Biochemist: The target is a bacterial DUF4177 domain-containing protein.

Its sequence: MENSMNLFEYEITQHSADSFREMVYFCSPEGTCRLESIPRPQIQVMEKLLNERGRKGWELLQVSFGKDGILVFWKRMIIEENE

The starting antibody Fv, numbered sequentially along each chain: VH: EVKLEESGGGLVQPGGSMKLSCAASGFTFSSVPMDWVRQSPEKGLEWVAEIRDKKNGYAIHYAESVKGRFTVSRDDSKSSVYLQMNSLRAEDTGIYYCSGNGLEYWGQGTLVTVSA VL: QVVLTQSPGIMSASPGEKVTITCSASSSVFFMYWFQQKPGTSPKLWIYSTSKLASGVPARFRGSGSGTSYSLTISRMEAEDAATYYCQQASSYSYTFGGGTKLEIK

The two are predicted to dock like this:
């Protein structure tokens, strides 16, 4: 059976700034250690997110950047034949 | 309604071969990725293989445990996906599920038993 | 490869009890997915994208979490909720599943 029109569904996901940082210990030879927050490679983090969503059928529409993280807007085709 | 129906399971000796089939209906088959997932009491649920849709170039991925021994394929004209299993081992024993659209759709499963 | 650890492995709950099942990931993931399976049936997608209920899932179910810590909560246990629940991640090409939590009714 064929679908007579393409229908879509939409989703917005939110990802905090912490998704782009990691915690690392820096220790001196004297044994003093500090825990530091450092940036992750942003391109690799974004590619991982996009590819995970793409494997589930979601297409990227837009990313909205803010100081506390990002909003990501997605769409996906509805593929079921009961309408 | 979405339907997936697996077939081809049974008893096979270690080192043997078996081909599983999955027939699909109720959705636009050529537009969705298809997966094989297996289940055993010892290992629980274990993803086996993915074959993606036409728009994504029919890209194929395998779990490391089956790479080189299993081959996934699909035929969009028959709305079917297949799993060729070679060099079977006892640890491949389980219920094999056909799954679609990123593990949203599941068939009933077909039992594969690898035993001497 | 992301390893998912579910806790507890087995639990019982009385009708009306709040139930919480946890899933811990060996490294950070963006989303968690949950499947329900009853004996003799295939898994069913239950919760997707961490917190969204699949079609037909009762509103008493809730998914939550981020990073490495995720949970499935039933606000008020019902007999039909007795099943095994699996968490699943998709942040690597190899989908991985938790070991399952068998939820029984008292």
């Amino acid at each position: 059976m064929e679908n007579s029109m393409n229908l879509f569904e939409y989703e917005i996901t939110q990802h905090s700034a912490d998704s782009f940082r990691e915690m690392v210990y820096f220790c001196s030879p004297e044994g003093t250690c500090r825990l530091e927050s450092i940036p992750r490679p942003q391109i690799q983090v974004m590619e991982k997110l996009l590819n995970e969503r793409g494997r589930k059928g979601w297409e990227l529409l837009q990313v909205s950047f803010g100081k506390d993280g990002i909003l990501v807007f997605w769409k996906r085709m509805i593929i079921e034949e009961n309408e | 309604e979405v339907k997936l129906e697996e077939s081809g399971g049974g008893l096979v000796q270690p080192g043997g071969s078996m081909k599983l089939s999955c027939a699909a209906s109720g959705f636009t088959f050529s537009s969705v990725p298809m997966d094989w997932v297996r289940q055993s009491p010892e290992k629980g649920l274990e993803w086996v293989a993915e074959i993606r849709d036409k728009k994504n170039g029919y890209a194929i991925h395998y779990a490391e445990s089956v790479k080189g021994r299993f081959t996934v394929s699909r035929d969009d004209s028959k709305s079917s996906v297949y799993l060729q299993m070679n060099s079977l081992r006892a640890e491949d024993t389980g219920i094999y599920y056909c799954s679609g659209n990123g593990l949203e759709y599941w068939g009933q499963g077909t039992l594969v038993t690898v035993s001497a | 490869q992301v390893v998912l650890t579910q806790s507890p492995g087995i639990m019982s709950a009385s009708p009306g009890e709040k139930v919480t099942i946890t899933c811990s990931a060996s490294s950070s993931v963006f989303f968690m997915y949950w499947f329900q399976q009853k004996p003799g049936t295939s898994p069913k997608l239950w919760i997707y994208s961490t917190s969204k209920l699949a079609s037909g899932v009762p509103a008493r179910f809730r998914g939550s979490g981020s990073g490495t810590s995720y949970s499935l909560t039933i606000s008020r246990m019902e007999a039909e909720d007795a099943a095994t629940y699996y968490c699943q991640q998709a942040s690597s090409y190899s989908y991985t599943f938790g070991g399952g939590t068998k939820l029984e009714i008292k």

All structures and binding outcomes here are computed rather than measured.

The first variant combines heavy F27D and light K52I. What happens?

Structural biologist: Heavy Phe27 rests on target Ile79, and light Lys52 on target Glu11. The pair is predicted to bind much more weakly, and no reliable pose emerges. Putting a charge beside isoleucine or removing lysine from beside an acid could each be costly.

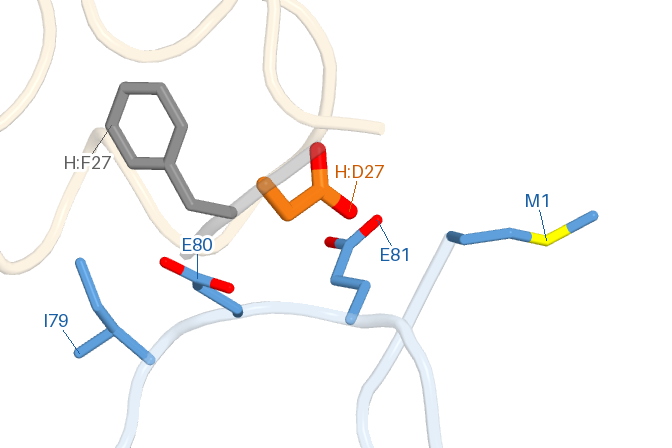
Heavy F27D overlaid on the earlier pose, with the old side chain gray, the new orange, and target residues including Ile79, Glu80 and Glu81 blue. Only one of the repeated predictions is pictured each time, with dashes for its possible hydrogen bonds; the description keeps to bonds found in a majority of the models.

Biochemist: What about light Y95F?

Structural biologist: Light Tyr95, in CDR-L3, lies against target Arg55 and Lys56. The mutation is predicted to be neutral. Phenylalanine keeps the Arg55 contact, while target Glu52 trades CDR-L3 contacts for new ones with CDR-L1. The hydroxyl seems dispensable here.

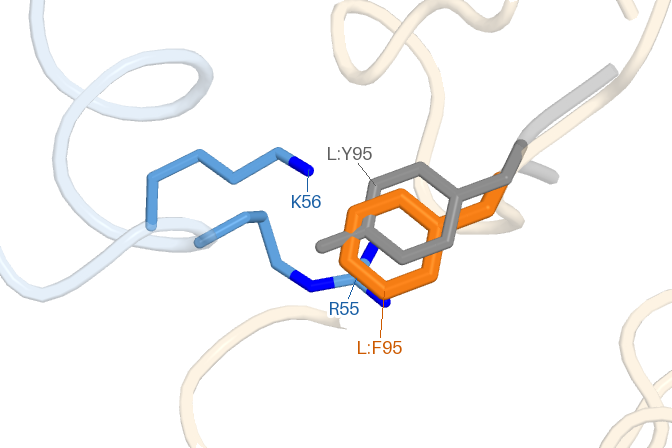
Light Y95F beside target Arg55 and Lys56.

Biochemist: And heavy K55L with heavy L103K?

Structural biologist: Heavy Lys55 in CDR-H2 only grazes target Glu59, and heavy Leu103 in CDR-H3 has no consistent target partner. The result is a large predicted loss, with no dependable pose. The old contacts don't explain it.

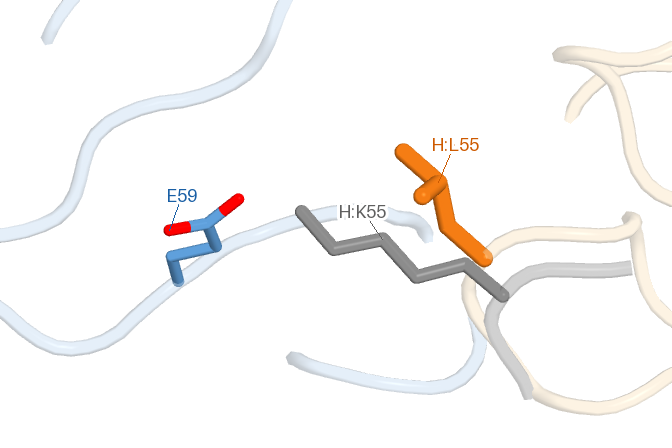
Heavy K55L overlaid on the earlier pose near target Glu59.

Biochemist: How does light F30L with light S94D fare?

Structural biologist: Light Phe30, in CDR-L1, covers Val45, Lys48 and Leu49 on a target helix, while light Ser94 brushes target Arg55. This variant is predicted to diminish binding. Leucine loses Val45, and aspartate finds no steady partner. Reduced helix coverage may matter, though neither mutation is isolated.

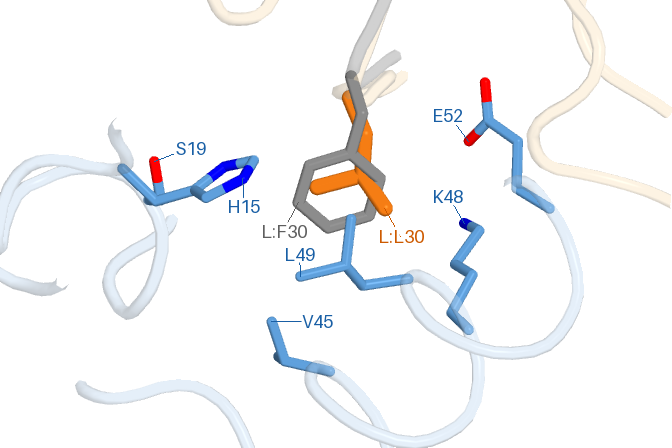
Light F30L with target residues including Val45, Lys48 and Leu49.

Biochemist: What does heavy E104Q do?

Structural biologist: Heavy Glu104, in CDR-H3, forms a salt bridge with target Arg76. Predicted binding is essentially unchanged. Glutamine only skims target Arg76 and Glu80, suggesting that the bridge adds little, as is common for charge pairs exposed to water.

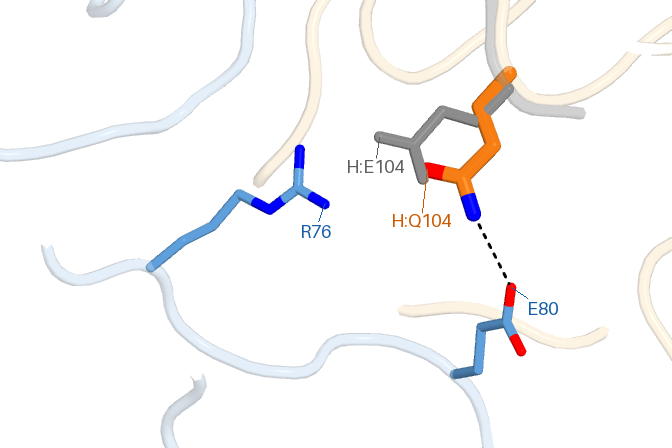
Heavy E104Q near target Arg76 and Glu80.

Biochemist: And heavy G102E together with heavy Y105L?

Structural biologist: In CDR-H3, the Gly102 backbone hydrogen-bonds to target Lys56, while Tyr105 touches target Ile79 and Glu80 and hydrogen-bonds to the latter. The pair is predicted to be strongly deleterious, leaving no trustworthy pose. Either the added charge or the missing ring could be responsible.

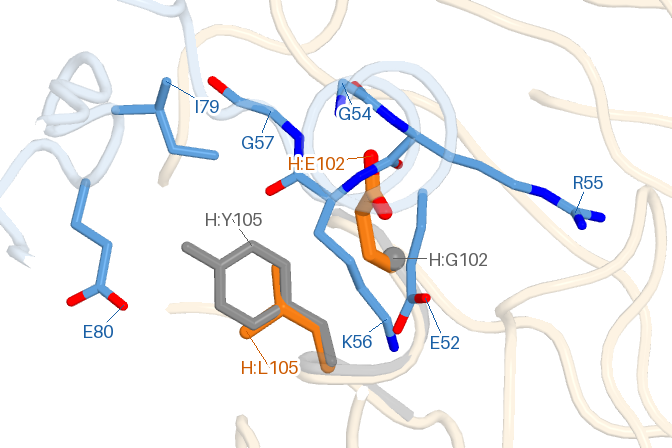
Heavy G102E and Y105L overlaid on the earlier pose near target Lys56, Ile79 and Glu80.

Biochemist: What about light F30H alone?

Structural biologist: Light Phe30 sits on target Val45, Lys48 and Leu49. Histidine is predicted to diminish binding sharply, and the complex cannot be placed with confidence. A polar ring probably suits these aliphatic side chains and the lysine's hydrocarbon stem poorly.

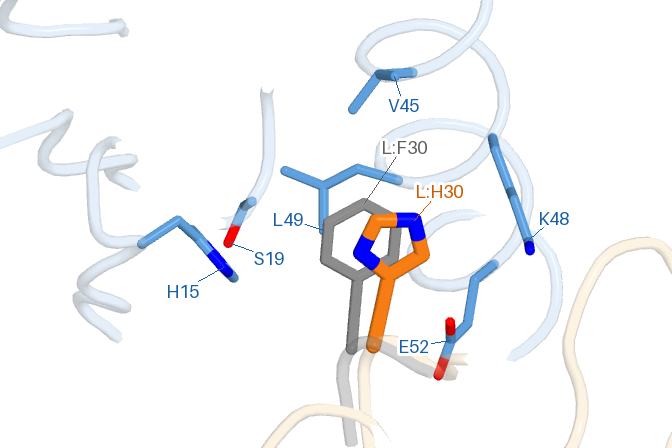
Light F30H overlaid on the earlier pose near target Val45, Lys48 and Leu49.

Biochemist: And next door, light F31M?

Structural biologist: Light Phe31 spans target Thr13, His15, Leu49, Glu52 and Arg53. The variant is predicted to bind about as well as the running best. Methionine retains only Arg53, but light Tyr33 gains a hydrogen bond to that arginine, and light Lys52 to the target Ile12 backbone. These may offset the lost packing.

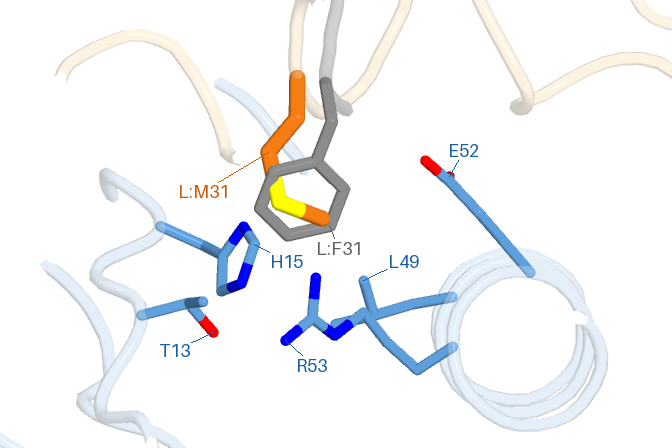
Light F31M with target Thr13, His15, Leu49, Glu52 and Arg53.

Biochemist: What follows from light S91K?

Structural biologist: Light Ser91, in CDR-L3, hydrogen-bonds to target Glu52. Lysine brings a large predicted loss and no reliable pose. Although its charge complements glutamate, it may be too long for this spot or too close to the target's basic residues.

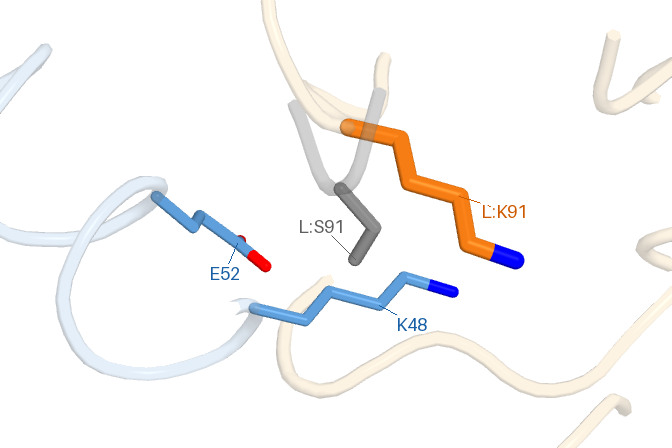
Light S91K overlaid on the earlier pose near target Lys48 and Glu52.

Biochemist: Suppose light S92P accompanies light Y95F?

Structural biologist: The light Ser92 backbone hydrogen-bonds to target Arg55, and light Tyr95 touches target Arg55 and Lys56. Together the mutations are predicted to be neutral. Proline exchanges that bond for contact with target Asn51, phenylalanine keeps Arg55, and target Glu52 again bonds to the CDR-L1 backbone, perhaps compensating.

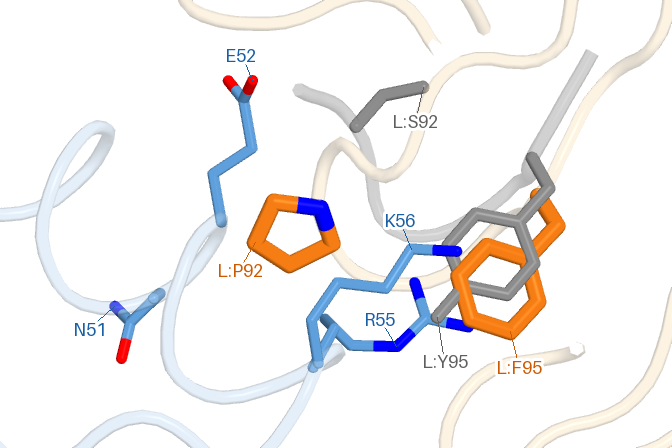
Light S92P and Y95F with target Asn51, Glu52, Arg55 and Lys56.

Biochemist: How about heavy G26R with light Y93E?

Structural biologist: Both positions hydrogen-bond through their backbones, heavy Gly26 to target Glu81 and light Tyr93 to target Arg55. This variant is predicted to bind more tightly and replaces the starting design as the running best. Both bonds persist, light Phe30 adds contact with target Glu52, and light Lys52 bonds to the target Ile12 backbone. Each new side chain lies near opposite charge, which plausibly helps, but no new salt bridge appears and neither mutation can be credited alone.

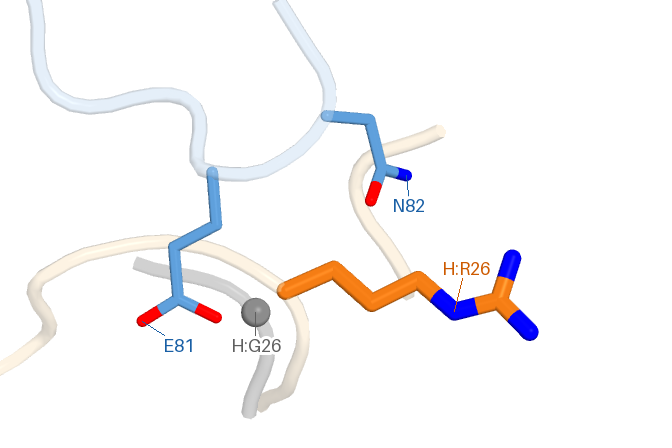
Heavy G26R beside target Glu81 and Asn82.

Biochemist: On that background, what does heavy F27Q do?

Structural biologist: Heavy Phe27, in CDR-H1, leans on target Ile79. Little change in binding is predicted. Glutamine makes no lasting contact, and hydrogen bonds to target Ile79, Glu80 and Glu81 disappear, but heavy Val2, Arg26 and Phe29 now meet Ile79. Neighbors can apparently stand in for the ring.

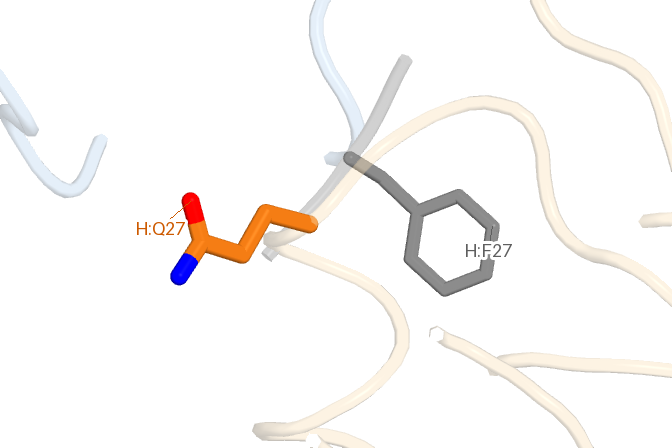
Heavy F27Q, with the old binder overlaid on the new pose and no target residue near enough to draw.

Biochemist: And heavy G102F?

Structural biologist: Heavy Gly102 offers just its backbone hydrogen bond to target Lys56. Phenylalanine is predicted to boost binding and joins the running best. The bond survives, and the ring lies against target Arg55, Lys56 and Gly57, probably filling space that glycine leaves empty. Nearby contacts also shift, with heavy Val2 and Phe27 meeting target Glu81 and the heavy Arg26 backbone pairing with target Asn82.

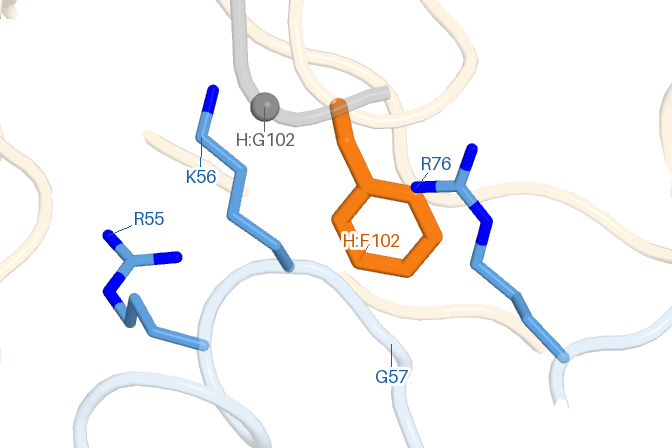
Heavy G102F with target Arg55, Lys56, Gly57 and Arg76.

Biochemist: What about heavy Y105F plus light F30L?

Structural biologist: Heavy Tyr105 now touches and hydrogen-bonds to target Glu81, while light Phe30 contacts target Lys48, Leu49 and Glu52. The pair is predicted to bind far more weakly. Heavy Phe105 moves to target Ile79, and heavy Phe27 and Thr28 lose contacts with target Glu81 and Glu80. Light Leu30 keeps its partners, though light Phe31 loses target His15. The missing hydroxyl may matter, but leucine could share the blame.

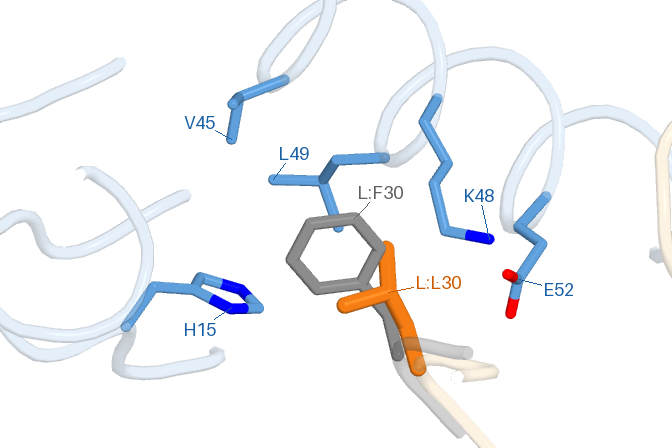
Light F30L with target residues including Lys48, Leu49 and Glu52.

Biochemist: And light V29L with light Y95V?

Structural biologist: Light Val29 grazes target Lys48 and Glu52. Light Tyr95 lies on target Arg55 and Lys56, now also hydrogen-bonding to the arginine's side chain and backbone. The combination is predicted to be deleterious. Leucine settles against Glu52, but valine hardly reaches Arg55, whose bond to light Glu93 gives way to one with light Ser91. Losing the ring is a plausible cause, though not isolated.

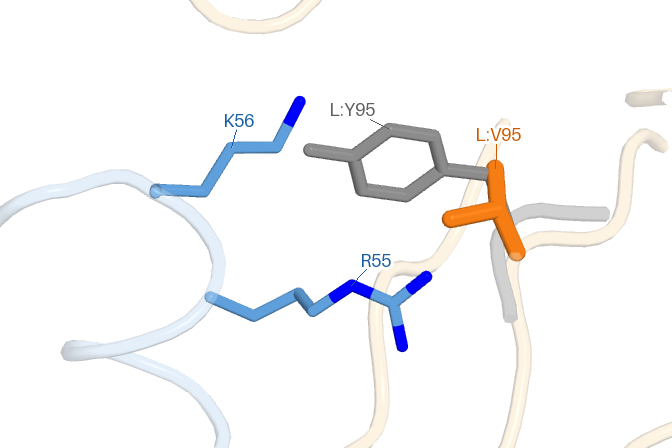
Light Y95V beside target Arg55 and Lys56.

Biochemist: What happens with light Y48F?

Structural biologist: This framework tyrosine has only a glancing contact with target Glu11. The mutation is predicted to be neutral and is not kept. Phenylalanine sits more fully against Glu11, while heavy Tyr105 loses its packing against target Glu81. The removed hydroxyl appears to contribute little.

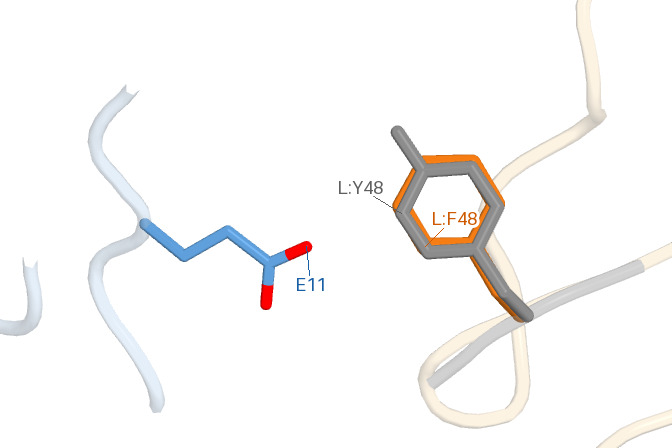
Light Y48F beside target Glu11.

Biochemist: And heavy F102E?

Structural biologist: Heavy Phe102 covers target Arg55, Lys56 and Gly57, with a backbone bond to Lys56. The predicted loss is large. Glutamate only touches Lys56, and light Tyr95 loses its hydrogen bonds to Arg55. A new salt bridge between light Lys52 and target Glu11 doesn't compensate. Despite the basic neighbors, broad packing seems to matter more here than opposite charge.

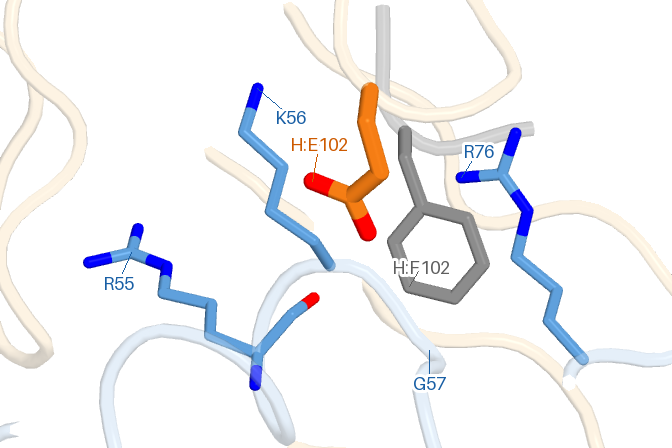
Heavy F102E with target Arg55, Lys56, Gly57 and Arg76.

Biochemist: Which design is best overall?

Structural biologist: The one carrying heavy G26R, heavy G102F and light Y93E. It is predicted to bind much more tightly than the start, with moderate confidence in the modelled interface.

Its sequence: VH: EVKLEESGGGLVQPGGSMKLSCAASRFTFSSVPMDWVRQSPEKGLEWVAEIRDKKNGYAIHYAESVKGRFTVSRDDSKSSVYLQMNSLRAEDTGIYYCSGNFLEYWGQGTLVTVSA VL: QVVLTQSPGIMSASPGEKVTITCSASSSVFFMYWFQQKPGTSPKLWIYSTSKLASGVPARFRGSGSGTSYSLTISRMEAEDAATYYCQQASSESYTFGGGTKLEIK

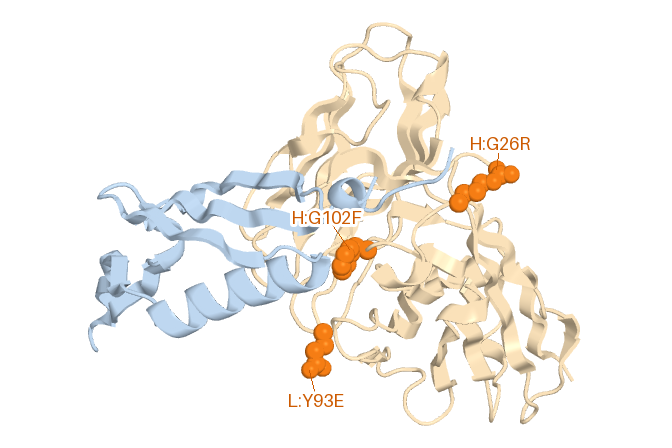
The final complex, with the target pale blue, the binder pale orange and side chains that differ from the start as orange spheres.

Biochemist: So what does this target want from a binder?

Structural biologist: The predictions favor aromatic rings against target Arg55 and Lys56, namely phenylalanine at heavy 102 and probably tyrosine or phenylalanine at light 95. Heavy Glu50 and the CDR-L3 backbone supply polar partners for that arginine. They also favor phenylalanine at light 30 against the target helix, and small serine at light 91 beside target Glu52.

Along the target's acidic tail, the predictions support CDR-H1 backbone pairing and, tentatively, keeping heavy Tyr105. Heavy Arg26 near that tail and light Glu93 near target Arg55 are favored as a pair. Glutamine at heavy 27 or 104, methionine at light 31 and phenylalanine at light 48 are tolerated without predicted gain.

The clearest things to avoid are glutamate at heavy 102, histidine at light 30 and lysine at light 91. At those positions, size and nonpolar packing appear to count for more than a nearby opposite charge.